The target is a bacterial protein annotated as reverse transcriptase/retrotransposon-derived protein RNase H-like domain-containing protein.

Target sequence: MSIIIDREKYTALMTLIQTSQGYVGSKVQPNGYTLKCSFDTGFACCISRNTRNSNLSVHFENESTDPATHFAILSAIS

Starting nanobody, numbered sequentially along the chain: QVQLQESGGGLVQAGGSLRLSCAASGSLSDDYVNGWYRQAPGKQREFVAISDYKVELYAGSVKGRFTISRDNAKNTVYLQMNSLEPEDTAVYYCNVFQDDTLYWGQGTQVTVSA

The two are predicted to dock like this:
């Protein structure tokens, strides 16, 4: 499931992610427009740009490995 | 180099309000990001609020009750905390992220009594 957010939230969201405990790093995925932000728990937050508008799409991977980080990010952007 | 000092903590009854201040010494960039975090006894430090110059994000537990703000003339950032609950009891820390560096304050204690 993905969450749509205004692109202006990117800097604050990215700072929250990269200053969170367990953050490993981020890598642009092969599609060229998804940034996968990984944690040492296996959890990931994926941010995709939409070429048709100014919105971003956020989805998560392996949420059960890090429920606290998942909830912190989800609640901040919802 | 940036040094941060929190103030404004204390003891307050449930339903009350406090305003935390975080004064910066040194240069803040035009695009710094400010965050507030808290740590209760026996718990991990948790995110409370974060802002850049135009956007604010809040933890779900504080939305509608807490407001982050800045006064760049005073080189100070704030956290207004309203409708306080005993579960808000914690040491509150401010931070600033700029130029790929994260700076932390020392913390200020907030205690909310039932």
């Amino acid at each position: 499931m993905s969450i749509i957010i205004d692109r202006e939230k990117y800097t604050a969201l990215m700072t929250l992610i990269q200053t969170s405990q367990g953050y490993v790093g981020s890598k642009v995925q092969p599609n060229g427009y998804t940034l996968k932000c990984s944690f040492d728990t296996g959890f990931a937050c994926c941010i995709s740009r939409n070429t048709r508008n100014s919105n971003l799409s956020v989805h998560f991977e392996n949420e059960s490995t890090d429920p606290a980080t998942h909830f912190a990010i989800l609640s901040a952007i919802s | 180099q940036v040094q941060l000092q929190e103030s404004g903590g204390g003891l307050v009854q449930a339903g009350g309000s406090l305003r935390l201040s975080c004064a910066a010494s040194g240069s803040l960039s035009d695009d710094y990001v400010n965050g507030w975090y808290r740590q209760a006894p026996g718990k991990q430090r948790e995110f409370v609020a974060i802002s850049d110059y135009k956007v604010e994000l809040y933890a779900g537990s504080v939305k509608g009750r807490f407001t982050i703000s800045r006064d760049n003339a005073k080189n100070t950032v704030y956290l207004q905390m309203n409708s306080l609950e005993p579960e808000d009891t914690a040491v509150y820390y401010c931070n600033v992220f700029q130029d790929d560096t994260l700076y932390w304050g020392q913390g200020t204690q907030v205690t909310v009594s039932a």

All structures and binding changes described here are computed, not measured.

## Mutant 1: positions 52 and 59

In the binder's CDR2, Asp52 changes to Ser and Ala59 to His. Asp52 grazes the target's Glu8, Thr11 and Ala12, and Ala59 grazes Ser75. The complex is likely tighter than with the starting design, so both mutations are kept.

Ser52 only brushes Ala12, while His59 rests against the target's Phe71 and Ala72. The binder's Tyr37, Gln44 and Arg45 gain contacts at Thr19 and Gln21, though Ile50 and Leu57 lose some of theirs. Either the added ring or the removal of an acid near Glu8 could explain the gain.

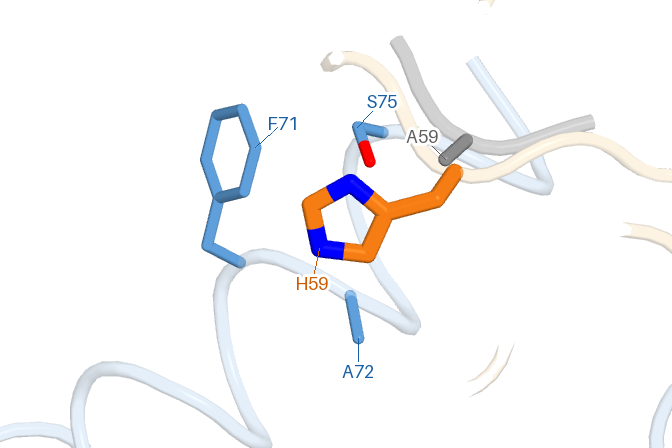
Ala59 to His beside target Phe71, Ala72 and Ser75, with the old side chain gray, the new one orange and target residues blue. The close-ups each come from a single predicted structure, whose polar contacts are dashed; a bond that most other predictions lack is treated as absent in the text.

## Mutant 2: position 55

Consider Val55 to Lys in CDR2, where the valine lies against the target's Glu8 and Lys9. Relative to the best design so far, predicted affinity falls sharply. No reliable binding arrangement emerges. A long, positive side chain may crowd this spot and repel Lys9.

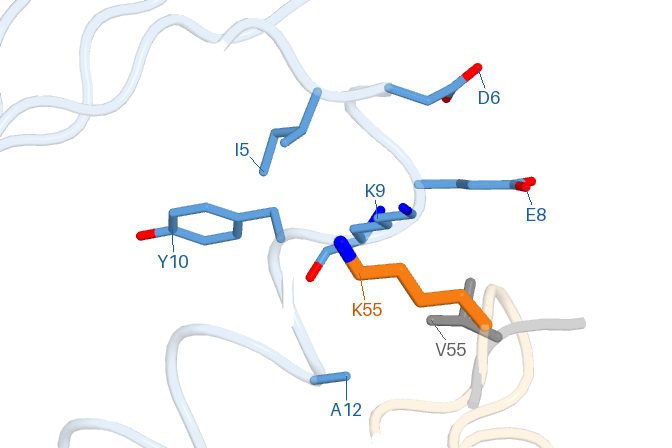
Val55 to Lys, overlaid on the earlier pose, near target Glu8, Lys9 and Ala12.

## Mutant 3: positions 33 and 97

Val33 to Ile in CDR1 comes with Phe97 to Glu in CDR3. Val33 sits against the target's Thr15, which Phe97 only skims. For this pair, predicted binding is much lower. The binder cannot be placed with confidence, and either the extra bulk or the new charge could be responsible.

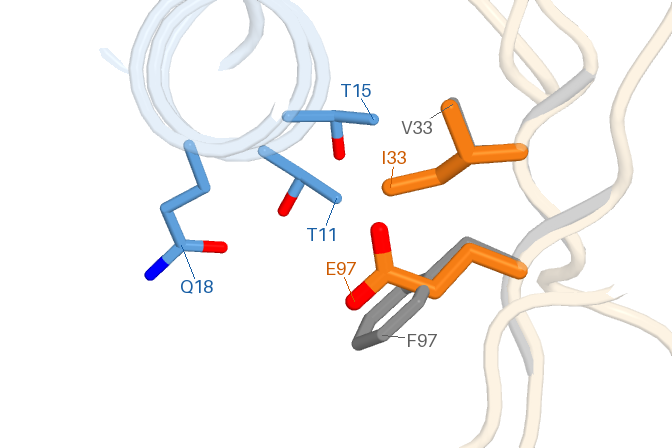
Val33 to Ile and Phe97 to Glu, overlaid on the earlier pose, with target Thr11, Thr15 and Gln18.

## Mutant 4: position 57

Leu57 to Ser alters a CDR2 residue that touches the target's Ala12 and Ala76. The predicted outcome is a large loss of affinity, with no dependable pose. Leucine bridges two helical stretches of the target, and a small, polar serine probably leaves that hydrophobic space empty.

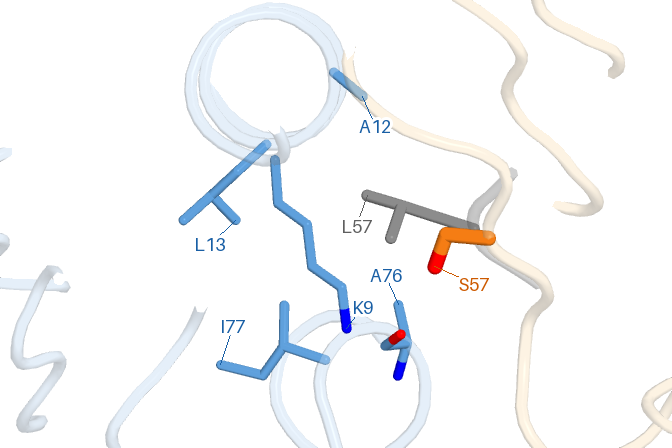
Leu57 to Ser, overlaid on the earlier pose, near target Ala12, Leu13 and Ala76.

## Mutant 5: positions 50 and 58

Ile50 to Arg and Tyr58 to Asp both fall in CDR2. Ile50 covers the target's Ala12 and Leu16, while Tyr58 lightly touches Ser75 and Ala76. Together the mutations are predicted to strongly disfavor binding, and the pose becomes uncertain. Burying arginine on a nonpolar patch would be costly, but Asp58 may contribute too.

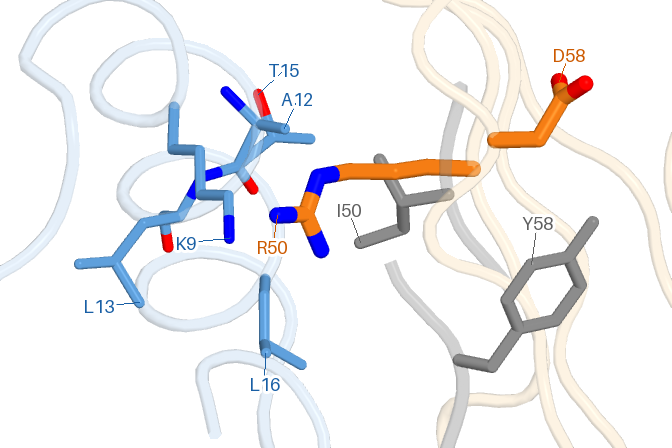
Ile50 to Arg and Tyr58 to Asp, overlaid on the earlier pose, near target Ala12, Thr15 and Leu16.

## Mutant 6: positions 50 and 58 again

Tyr58 to Asp now accompanies Ile50 to Leu, replacing the same contacts. This complex is likely far looser than with the best design so far, and its arrangement is again unresolved. Leucine preserves the hydrophobicity, so suspicion falls on its different branching, on Asp58, or on both.

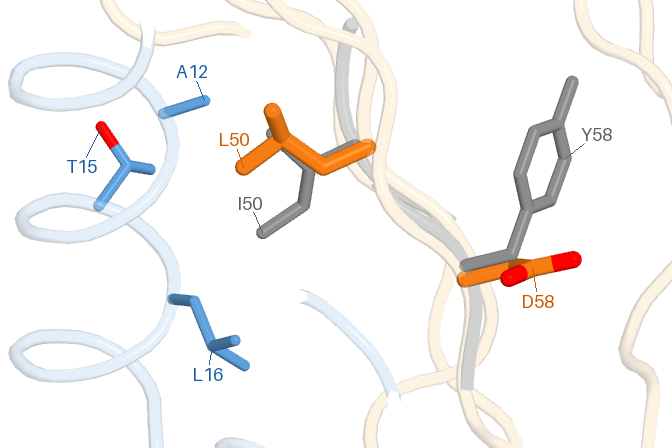
Ile50 to Leu and Tyr58 to Asp, overlaid on the earlier pose, with target Ala12, Thr15 and Leu16.

## Mutant 7: positions 50 and 57

Take Ile50 to Val with Leu57 to Tyr. Both original residues touch the target's Ala12, with Ile50 also reaching Leu16 and Leu57 reaching Ala76. Predicted affinity drops steeply, and no trustworthy pose results. Valine may leave a gap, or tyrosine may be too large for its site.

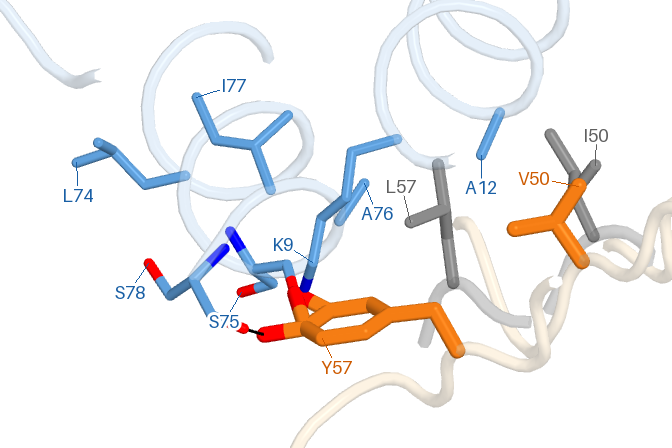
Leu57 to Tyr and Ile50 to Val, near target Lys9, Ala12, Ala76 and Ile77.

## Mutant 8: positions 34 and 55

Asn34 to Ala in CDR1 is paired with Val55 to Ala. Asn34 makes no lasting target contact, and Val55 meets Glu8 and Lys9. Predicted binding is higher, and both mutations carry forward.

Ala34 stays off the target and Ala55 touches only Lys9. Nearby, the binder's Ser52 settles against Thr11 and Ala12, and its Lys54 against Glu8. A smaller residue at 55 may let CDR2 sit closer, although an indirect effect of Ala34 is also possible.

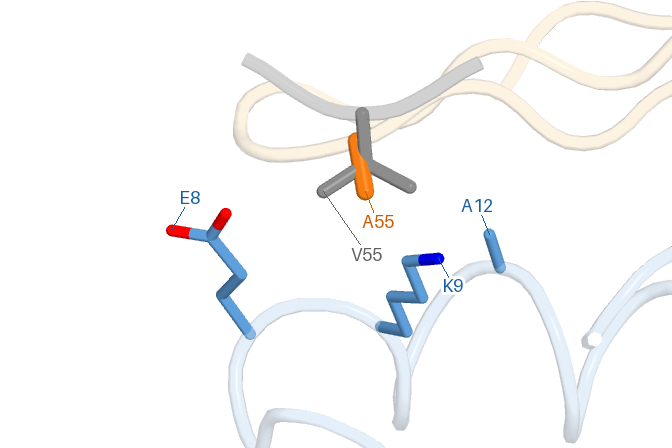
Val55 to Ala beside target Glu8, Lys9 and Ala12.

## Mutant 9: position 97

Phe97 to Asn removes a ring that only glances off the target's Thr15. The prediction is a gain of affinity, making this the best design so far. Asn97 lightly touches Thr15 and Gln18, and the binder's Ile50 regains contact with Thr15. A compact, neutral amide plausibly suits this polar edge better than a largely unused ring.

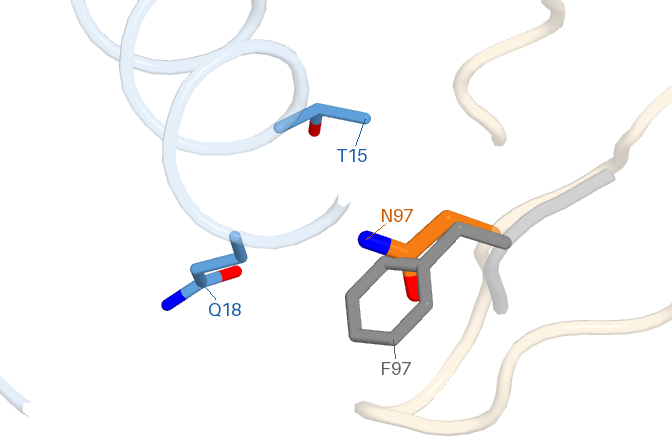
Phe97 to Asn beside target Thr15 and Gln18.

## Mutant 10: positions 50 and 55

Ile50 to Leu is combined with Ala55 to Gln. Ile50 now spans the target's Ala12, Thr15 and Leu16, and Ala55 touches Lys9. The pair is predicted to weigh heavily against binding.

Gln55 hydrogen-bonds to Glu8 and Lys9, but Leu50 misses Ala12 and the binder's Phe47 loses Ala72. Exposed hydrogen bonds compete with water and may not repay the lost packing, though neither mutation can be singled out.

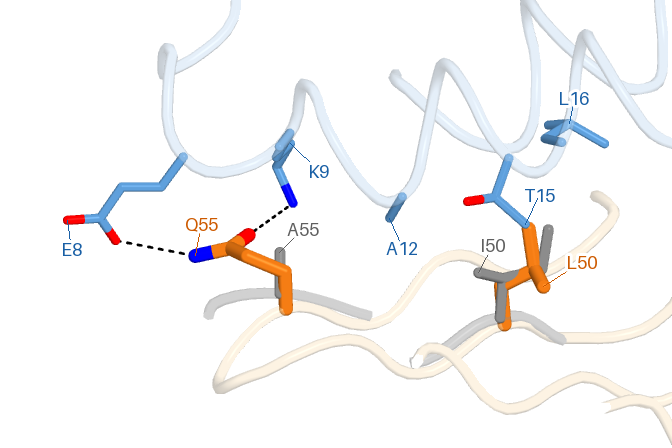
Ile50 to Leu and Ala55 to Gln, with target Glu8, Lys9, Ala12, Thr15 and Leu16.

## Mutant 11: position 57

Leu57 to Arg replaces a residue now nestled among the target's Ala12, Leu13 and Ala76. The complex is likely much looser than with the best design so far, and no pose is convincing. As with serine, the probable cause is a polar side chain in a hydrophobic site, this time also long and charged.

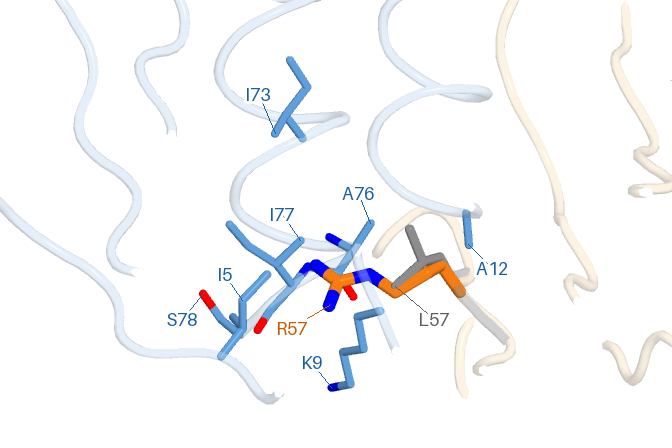
Leu57 to Arg, overlaid on the earlier pose, near target Lys9, Ala12, Ala76 and Ile77.

## Mutant 12: position 50

Consider Ile50 to Gly, which removes the side chain covering the target's Ala12, Thr15 and Leu16. Predicted affinity is greatly lowered, and the binder finds no well-defined placement. Glycine probably leaves a central cavity and may loosen the binder's backbone.

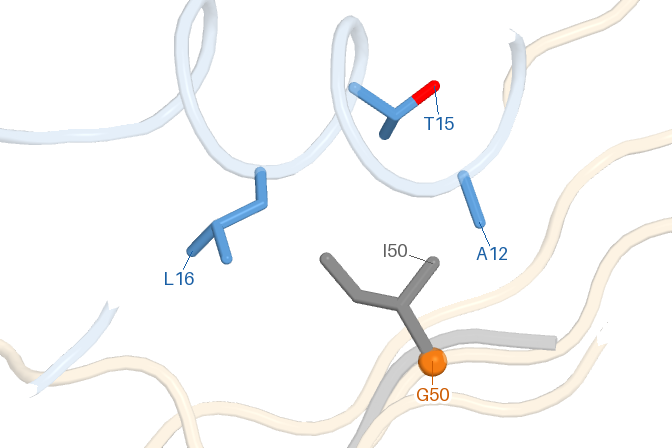
Ile50 to Gly, overlaid on the earlier pose, with target Ala12, Thr15 and Leu16.

## Mutant 13: positions 52 and 59

Ser52 to Pro comes with His59 to Phe. Ser52 contacts the target's Thr11 and Ala12, and His59 contacts Phe71 and Ala72. Predicted binding is far lower, with an uncertain pose. Proline may distort CDR2, or phenylalanine may fit where histidine does only poorly.

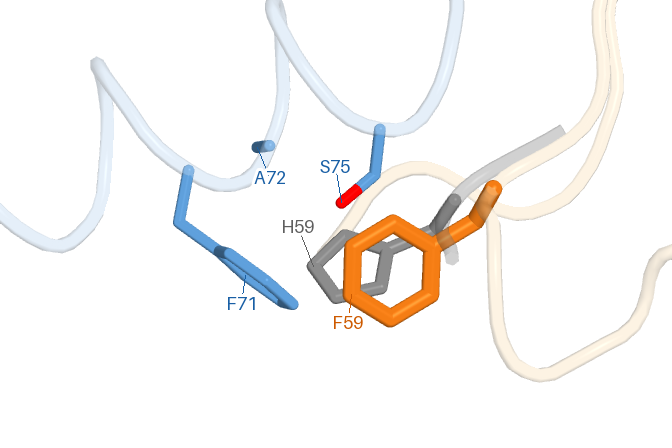
His59 to Phe beside target Phe71, Ala72 and Ser75.

## Mutant 14: positions 55 and 59

Ala55 to Val and His59 to Ala restore two starting residues. Ala55 touches the target's Lys9, while His59 leans on Phe71 and Ala72. A large loss of affinity is predicted.

Val55 reaches Glu8 as well as Lys9, but Ala59 holds no steady contact. The binder's Phe47, Lys54 and Leu57 also lose Ala72, Glu8 and Leu13, respectively. The missing ring and the bulkier valine may both unsettle the fit.

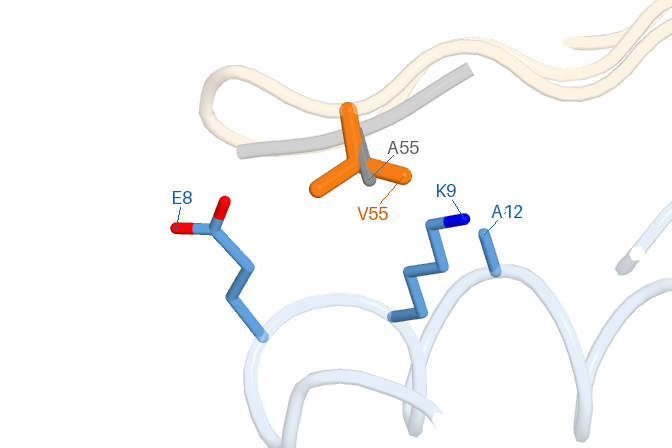
Ala55 to Val beside target Glu8, Lys9 and Ala12.

## Mutant 15: position 33

Val33 to Ile now appears alone, at the contact with the target's Thr15. Its predicted influence on binding is about neutral, so valine stays. Ile33 adds a contact with Thr11 to no evident benefit. This tolerance suggests that Glu97 drove the loss in mutant 3, although the surrounding design has since changed.

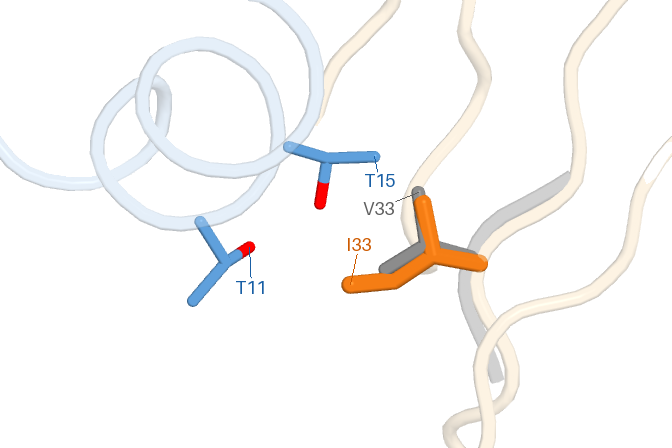
Val33 to Ile beside target Thr11 and Thr15.

## Mutant 16: position 55

Ala55 to Asp changes the residue lying against the target's Lys9. The complex is likely far looser than with the best design so far. Asp55 keeps that contact and forms a salt bridge with Lys9, so the contacts alone do not explain the loss. Repulsion from the target's Glu8, or the cost of stripping water from the acid, may outweigh the bridge.

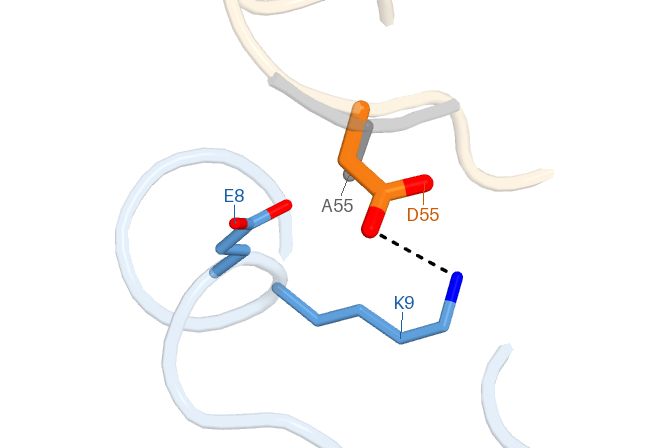
Ala55 to Asp beside target Glu8 and Lys9.

## Mutant 17: positions 52 and 59

Ser52 to Asp and His59 to Ala reverse mutant 1. Ser52 lies against the target's Thr11 and Ala12, and His59 against Phe71 and Ala72. Predicted affinity is sharply lowered.

Asp52 only grazes Glu8, Thr11 and Ala12, and Ala59 makes no lasting contact. The binder's Glu56 and Lys63 gain hydrogen bonds involving backbone, but Phe47, Leu57 and Leu102 lose Ala72, Ala76 and Thr19, respectively. Packing again seems to matter more than added polar contacts, though the two mutations remain unseparated.

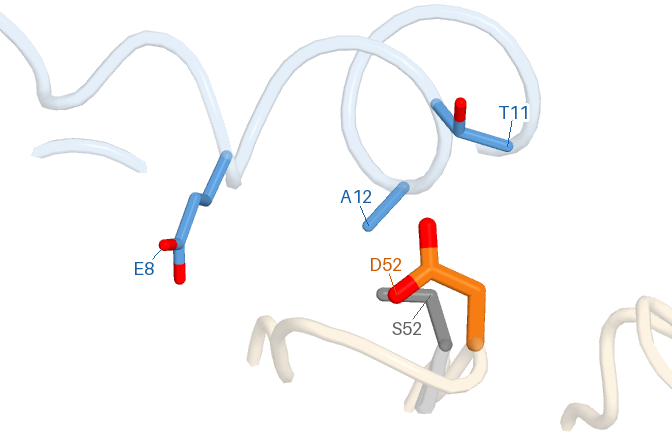
Ser52 to Asp beside target Glu8, Thr11 and Ala12.

## What the target wants

The best design overall is mutant 9, carrying Asn34 to Ala, Asp52 to Ser, Val55 to Ala, Ala59 to His and Phe97 to Asn. It is predicted to bind far better than the start, with a confidently modelled interface.

Final sequence: QVQLQESGGGLVQAGGSLRLSCAASGSLSDDYVAGWYRQAPGKQREFVAISSYKAELYHGSVKGRFTISRDNAKNTVYLQMNSLEPEDTAVYYCNVNQDDTLYWGQGTQVTVSA

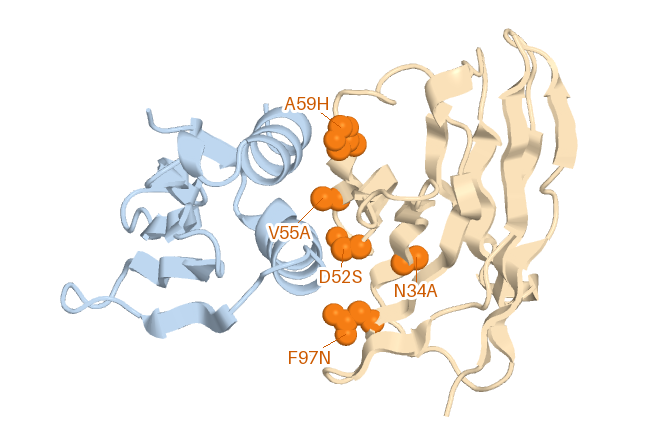
The final complex, with the target pale blue, the binder pale orange and side chains that differ from the start as orange spheres.

The predictions favor a hydrophobic center, with the binder's Phe47, Ile50 and Leu57 covering the target's Ala12, Leu13, Leu16, Ala72 and Ala76. Positions 50 and 57 appear to need medium-sized aliphatic side chains, and even conservative swaps at 50 fare badly, although those always come with a second mutation.

Around this center, the predictions favor small, uncharged residues at binder positions 52 and 55, histidine at 59 against the target's Phe71, and asparagine at 97. Only Asn97 earns its credit alone. Position 33 accepts valine or isoleucine. The binder's Tyr37, Gln44, Arg45 and Leu102 hold the edge at the target's Thr19 and Gln21, while Gly60 and Lys63 hydrogen-bond around Ser75, though none of these is varied.

The predictions argue against hollowing out the center, putting polar or charged groups into it, or placing either charge at position 55, even when it offers a salt bridge.